The target is a DUF4352 domain-containing protein from Pontibacter: MKTKLTLTCAIAALAALASCGKKDEVAPKPIAVDKTVEFKVFASKDYSKSYQADDEVRIYLSIRRRNKKTLESTVVFDTTFYKKLKELPLESNPITINKKISNVIVEDEWVDIGSGARVGGFGYGGTQPFPEDETVKSIEVEW

The starting binder is a nanobody of 113 residues: QVQLQESGGGLVQPGGSLRLSCAASGTISDINYIGWYRQAPGKERELVASIRKSTIKMYAESVEGRFTISRDNVKNTLYLQMNSLKPEDTAMYYCRDFDSDSWGQGTQVTVSS

The predicted pose of the binder on its target:
């Protein structure tokens, strides 16, 4: 494919000076990208008049980078906090926590996102991967 | 106003599986928040699993990973798939509609070797 055709490609794109796909196939360099997780924490209803208003929900949020070869992981963000149900806002004005993960190389690593909400021993939680082709991932934590 | 009827209980060996059903009937427009409780002998009734908006599923830690709540909105039927059953799961299981605070009469689950 490095044909005389690319001569013109070089000339047209040259100006562009870019190596327009040429290469022997020089393997593409690993690309580092920044990623952001947007956590949004909110209540499914207004608990301020509920008999459960003073029940405490434990919110857990985490971000880890995990190496695809070694499977070792590094904590980027890990927090646990408590709110009374009456203190949780509705979805229209959620508690928002944004966390940036710098220089992710998707060929080498996964980014794992954890979230959960529990009152006492009841609730939900788990992890999910940050999609490799996205740079922003929104995670809703609804009670 | 809402009537709930559980079924599917029985005797099973440890490690076995059962699927509970809760059929809802009566004059209702929609059931939005419904779940399963259980009561073992000598213990208080405890919330085991619930589902809201047919998508938000919650579990007690003691059953998470083993039990799965689901709902058929066409049949107005709630299910609890119980896998890897343990003797500690032995209880009377009750369905509850949280909005109307309606309860079924219960179905017995016994896990015994």

Residues are numbered sequentially along each chain, not by an antibody scheme. The site on the target includes strand residues R118, Y124, G125, E140, E142 and W143, and loop residues S44, K45, Y47, Y51, G121, F122 and G123. The nanobody meets it mainly through CDR2, its second complementarity-determining region. Its framework also contributes: L47 rests against target F122, E61 makes a backbone hydrogen bond with target G121, and E64 forms a salt bridge with target R118.

All structures here are computer models, and all effects on binding are predicted from them rather than measured. Each mutant is made from, and compared with, the working design, meaning the best so far.

The first mutant changes K to I at position 57, where the lysine only grazes target Y124. The edit likely leaves complex formation about unaffected, and it is not kept. The isoleucine just brushes target G123 and Y124, which suggests that this side chain contributes little.

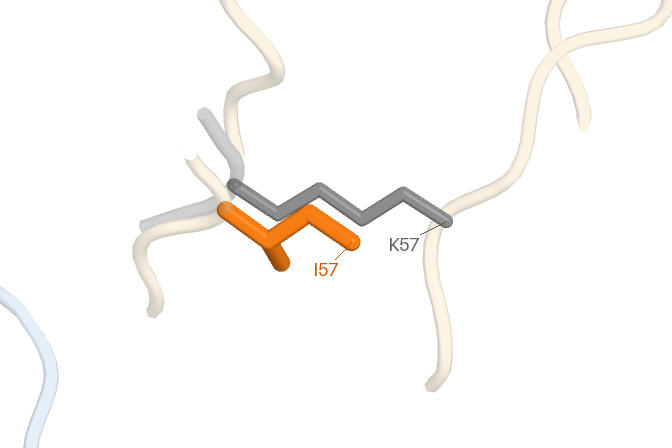
K to I at position 57, with the old side chain gray and the new one orange; target residues, blue in close-ups, are too distant to appear here. These views use one predicted model apiece and draw its polar contacts as dashes; a bond that most other predictions lack is treated as absent in the text.

The next mutant combines R to K at position 52 with M to F at position 58. The arginine lies against target S44, and the methionine nestles among target F122, G123, Y124 and W143. With this pair, the binder is predicted to end up binding far worse. No reliable bound arrangement emerges, and the blame cannot be assigned to either edit.

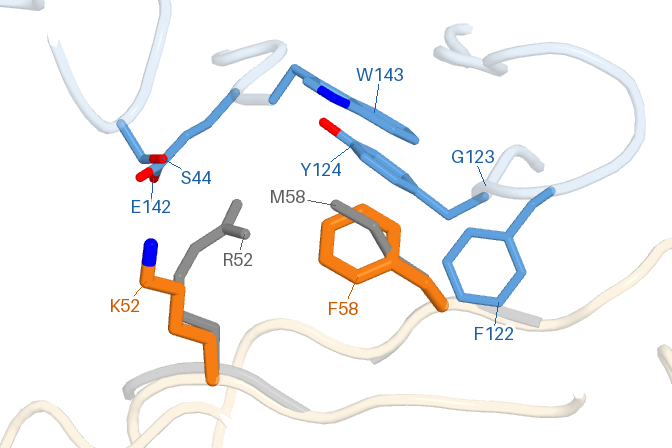
R to K at position 52 and M to F at position 58, overlaid on the earlier pose beside target S44, F122, Y124 and W143.

Changing M to H at position 58 alters that same contact with target F122 through Y124 and W143, this time alone. Predicted binding worsens sharply, and the model cannot place the binder with confidence. A polar imidazole is probably a poor substitute for methionine among these aromatic rings.

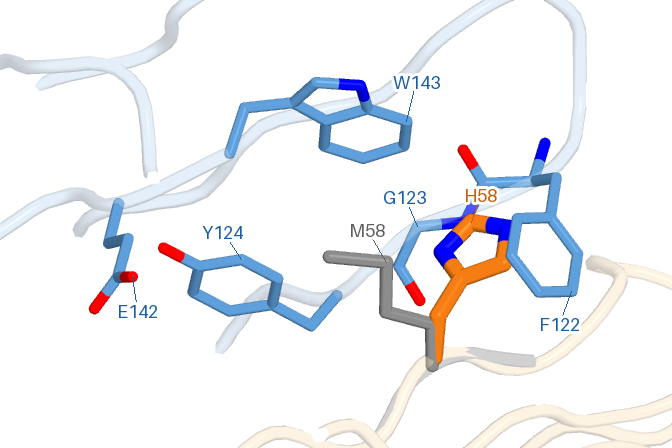
M to H at position 58, overlaid on the earlier pose beside target F122, Y124 and W143.

Another mutant carries K to D at position 53 and Y to G at position 59. The lysine forms a salt bridge with target E142, while the tyrosine's backbone hydrogen-bonds to that of target G123. For these edits, computed binding is far lower, with no dependable pose. Aspartate might repel the glutamate and glycine might loosen the backbone, but the two effects are not separated.

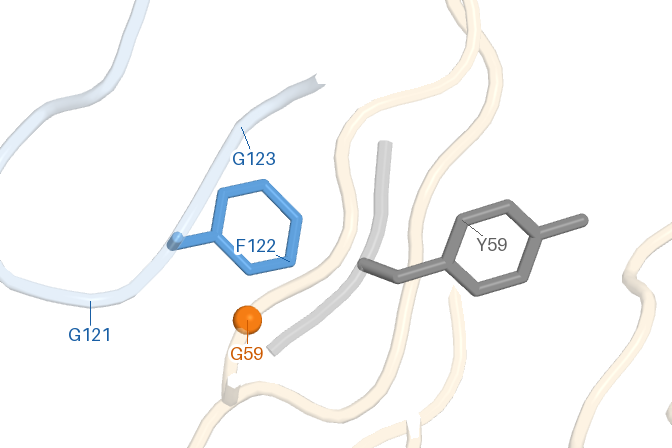
Y to G at position 59, overlaid on the earlier pose beside target G121, F122 and G123.

The single edit K to Y at position 53 replaces the salt-bridge partner of target E142 with a neutral ring. It likely disfavors complex formation strongly. The new contacts are uncertain, but the starting design may depend on a positive charge near this acidic part of the target.

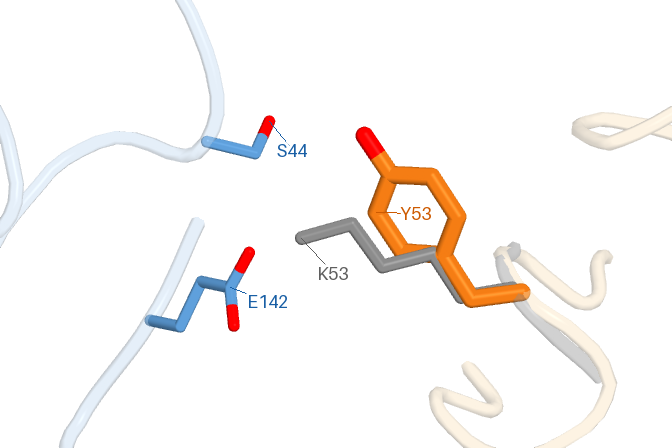
K to Y at position 53, overlaid on the earlier pose beside target S44 and E142.

Next come R to N at position 52 and M to W at position 58, replacing the residues that touch target S44 and the aromatic patch around target F122. The binder ends up with far worse predicted binding and no settled placement. Tryptophan may be too bulky, or asparagine poorly suited to its spot, though neither is tested alone.

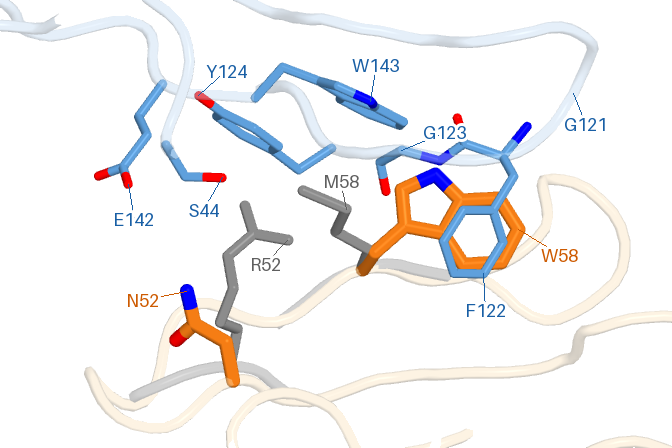
R to N at position 52 and M to W at position 58, overlaid on the earlier pose beside target S44, F122, Y124 and W143.

R to Q at position 52 changes only the residue resting on target S44. The predicted consequence is that binding worsens. Arginine seems to offer something here that glutamine does not, but the modelled complex is too uncertain to say what.

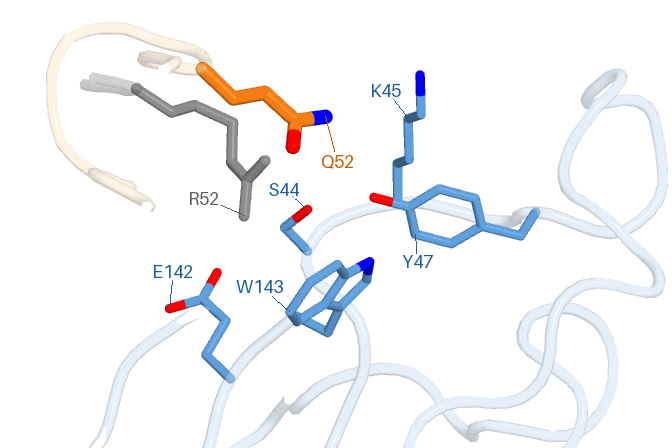
R to Q at position 52, with target S44, K45, Y47 and E142.

The following mutant has I to D at position 56 and Y to S at position 59. The isoleucine leans on target E142, and the tyrosine pairs backbones with target G123. For this pair, expected binding is far lower, and no trustworthy pose results. One plausible cause is the added negative charge near target E140 and E142, although losing the tyrosine could also matter.

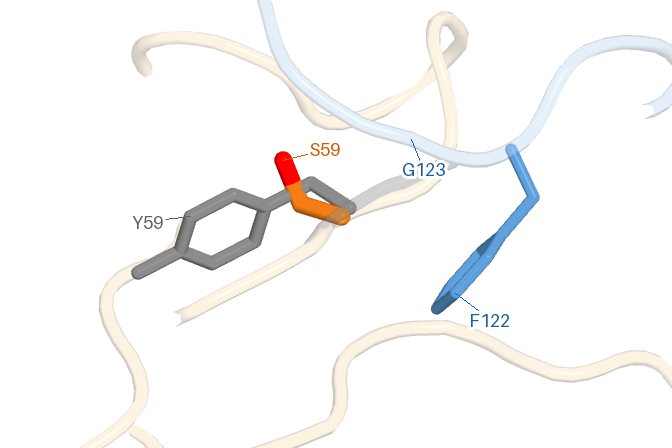
Y to S at position 59, overlaid on the earlier pose beside target F122 and G123.

R to S at position 52 and K to G at position 53 shorten the side chains that meet target S44 and E142, respectively. Together they likely disfavor complex formation by a wide margin. The binder's placement is unresolved, but removing both positive charges beside a glutamate is a reasonable suspect. The working design is still the starting sequence.

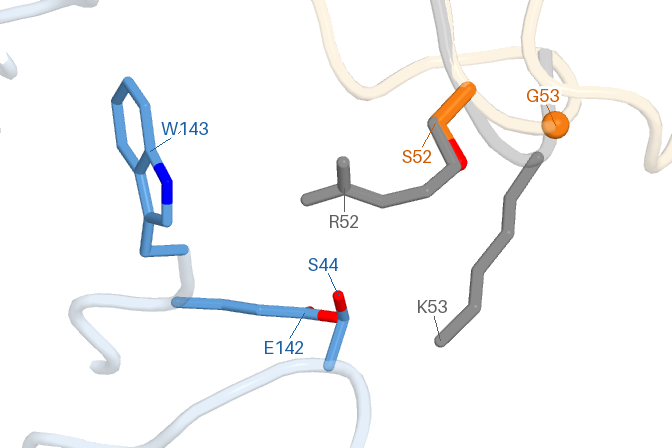
R to S at position 52 and K to G at position 53, overlaid on the earlier pose beside target S44, E142 and W143.

I to R at position 56 puts a long, basic side chain where isoleucine leans on target E142. The binder is predicted to end up binding far better, and this mutant becomes the working design. R56 lies against target Y124 and hydrogen-bonds to the backbone of target E140. Its neighbors adjust too: binder R52 gains a hydrogen bond to target Y47, and binder S54 gains one to target E142, while binder K53 loses its salt bridge. Arginine probably suits this spot because it can rest along a ring and still reach a backbone carbonyl, with a charge that complements the acidic strand.

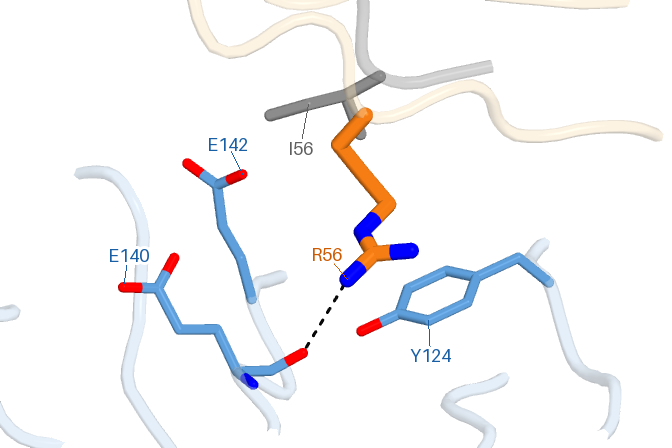
I to R at position 56, with target Y124, E140 and E142.

R to Y at position 56 then substitutes an aromatic side chain for the one touching target Y124 and the E140 backbone. In the prediction, binding worsens greatly, so R56 stays. There is no reliable pose to inspect, but tyrosine presumably cannot match arginine's charge and flexible reach.

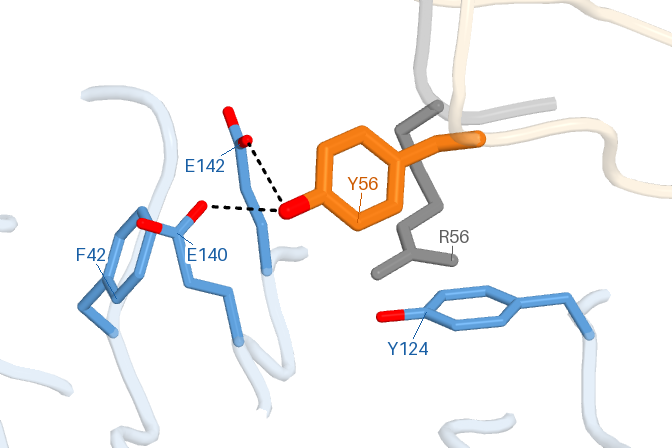
R to Y at position 56, with target F42, Y124, E140 and E142.

The next mutant pairs Y to E at position 33, in CDR1, with M to F at position 58. The tyrosine scarcely reaches target F122, whereas the methionine sits against target F122, G123, Y124 and W143. For these edits, predicted binding is higher, and both enter the working design. F58 keeps methionine's partners, E33 makes no lasting contact, and binder R52 trades its hydrogen bond with target Y47 for a salt bridge with target E142. Phenylalanine may fill the aromatic patch more snugly, though the gain cannot be credited to it alone. The same edit fared badly earlier, alongside binder K52 and I56, so its surroundings appear to matter.

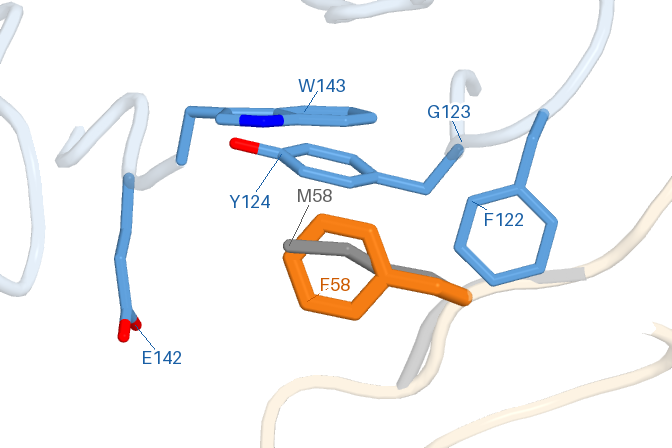
M to F at position 58, with target F122, G123, Y124 and W143.

Y to F at position 59 removes the hydroxyl from the residue whose backbone pairs with target G123. This likely leaves complex formation essentially unchanged, and the working design retains Y59. The hydrogen bond persists with phenylalanine, as befits a main-chain contact, so the hydroxyl seems dispensable.

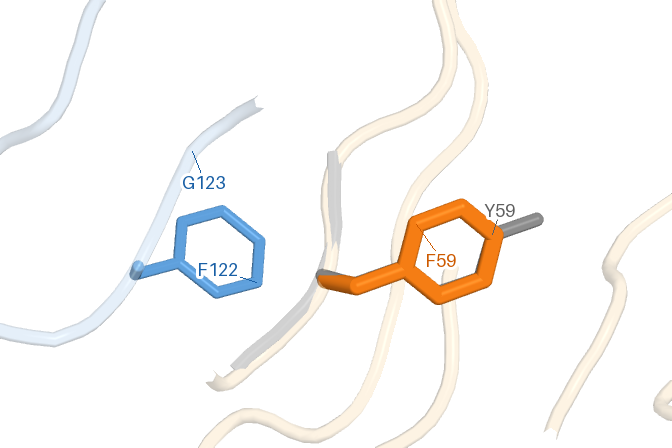
Y to F at position 59, with target F122 and G123.

R to I at position 56 and F to M at position 58 restore two starting residues. The arginine engages target Y124 and E140, and the phenylalanine occupies the aromatic patch. The binder ends up binding far worse in the model, so neither edit is kept. M58 touches the same target residues as F58, but I56 returns to leaning on target E142, and binder R52 and S54 lose their polar links to that glutamate. Given the earlier single edit at position 56, the loss of arginine probably explains much of the drop.

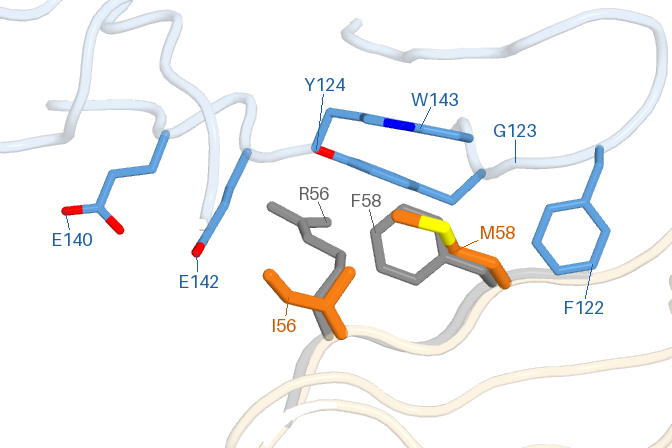
R to I at position 56 and F to M at position 58, with target F122, Y124, E140, E142 and W143.

Another mutant joins S to K at position 50 with R to L at position 52. The serine only skims target F122, while the arginine now hydrogen-bonds to target S44 and forms a salt bridge with target E142. Predicted binding improves, and both edits pass into the working design. K50 presses against target F122, L52 rests on target E142, and binder E33 gains a salt bridge with target K45. Added packing and this new charge pair may outweigh the lost arginine contacts, although each edit's share is unknown.

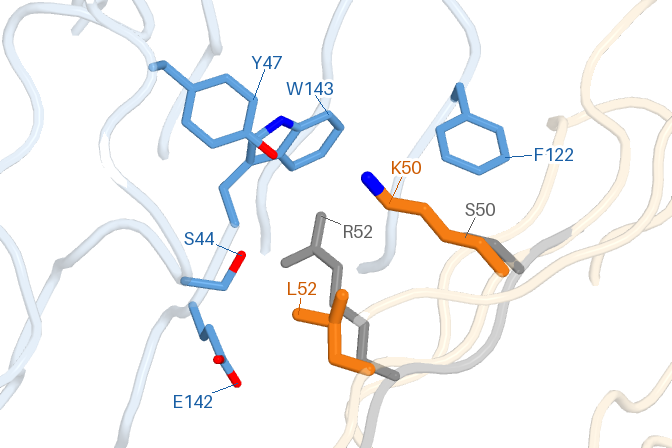
S to K at position 50 and R to L at position 52, with target S44, Y47, F122 and E142.

L to Y at position 52 and S to N at position 54 alter two partners of target E142: the leucine resting on it and the serine hydrogen-bonded to it. For this mutant, computed binding is far lower, and the working design stands. Y52 lies against target S44 and hydrogen-bonds to its backbone, while N54 finds no consistent partner. The new contacts apparently do not make up for releasing the glutamate.

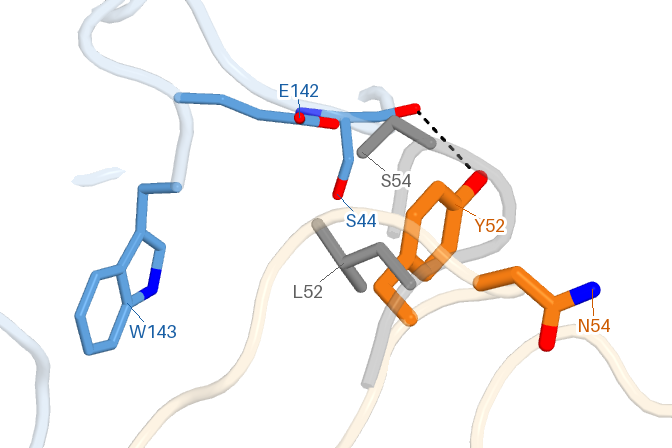
L to Y at position 52 and S to N at position 54, with target S44, E142 and W143.

The best design overall carries Y to E at position 33, S to K at position 50, R to L at position 52, I to R at position 56 and M to F at position 58. It is predicted to bind far better than the start, and its interface is modelled with confidence.

Its sequence is: QVQLQESGGGLVQPGGSLRLSCAASGTISDINEIGWYRQAPGKERELVAKILKSTRKFYAESVEGRFTISRDNVKNTLYLQMNSLKPEDTAMYYCRDFDSDSWGQGTQVTVSS

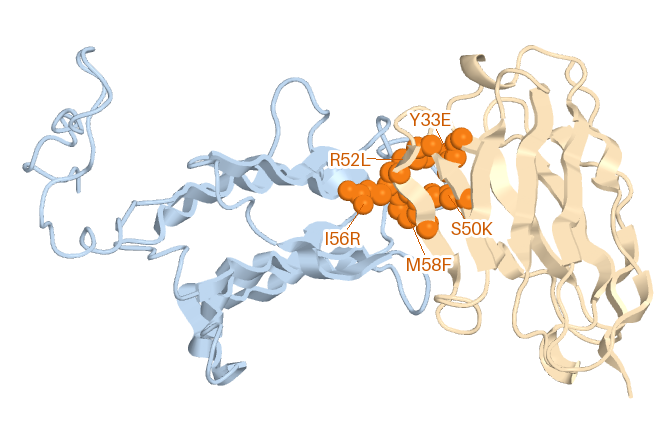
The final complex, with the target pale blue, the binder pale orange and the side chains that differ from the start shown as orange spheres.

Against this target, the predictions most clearly favor arginine at binder position 56, reaching across target Y124 to the E140 backbone. They also favor a hydrophobic side chain at position 58, phenylalanine in the best design, among target F122, Y124 and W143, with binder L47 and K50 also covering F122. Target E142 is met by leucine at binder position 52 and a small hydrogen-bond donor, serine, at 54, while an acidic residue at 33 pairs with target K45; support for these choices comes from combined edits. The backbone bonds from binder Y59 and E61 to target G123 and G121, and the salt bridge from binder E64 to target R118, appear in both the starting and final designs and seem worth preserving.

The predictions disfavor histidine at binder position 58, tyrosine at 53 or 56, and glutamine at 52. Paired edits suggest, less firmly, avoiding acidic residues at 53 and 56 near the target's glutamates, very small residues at 59, and changes at 52 and 54 that give up contact with target E142.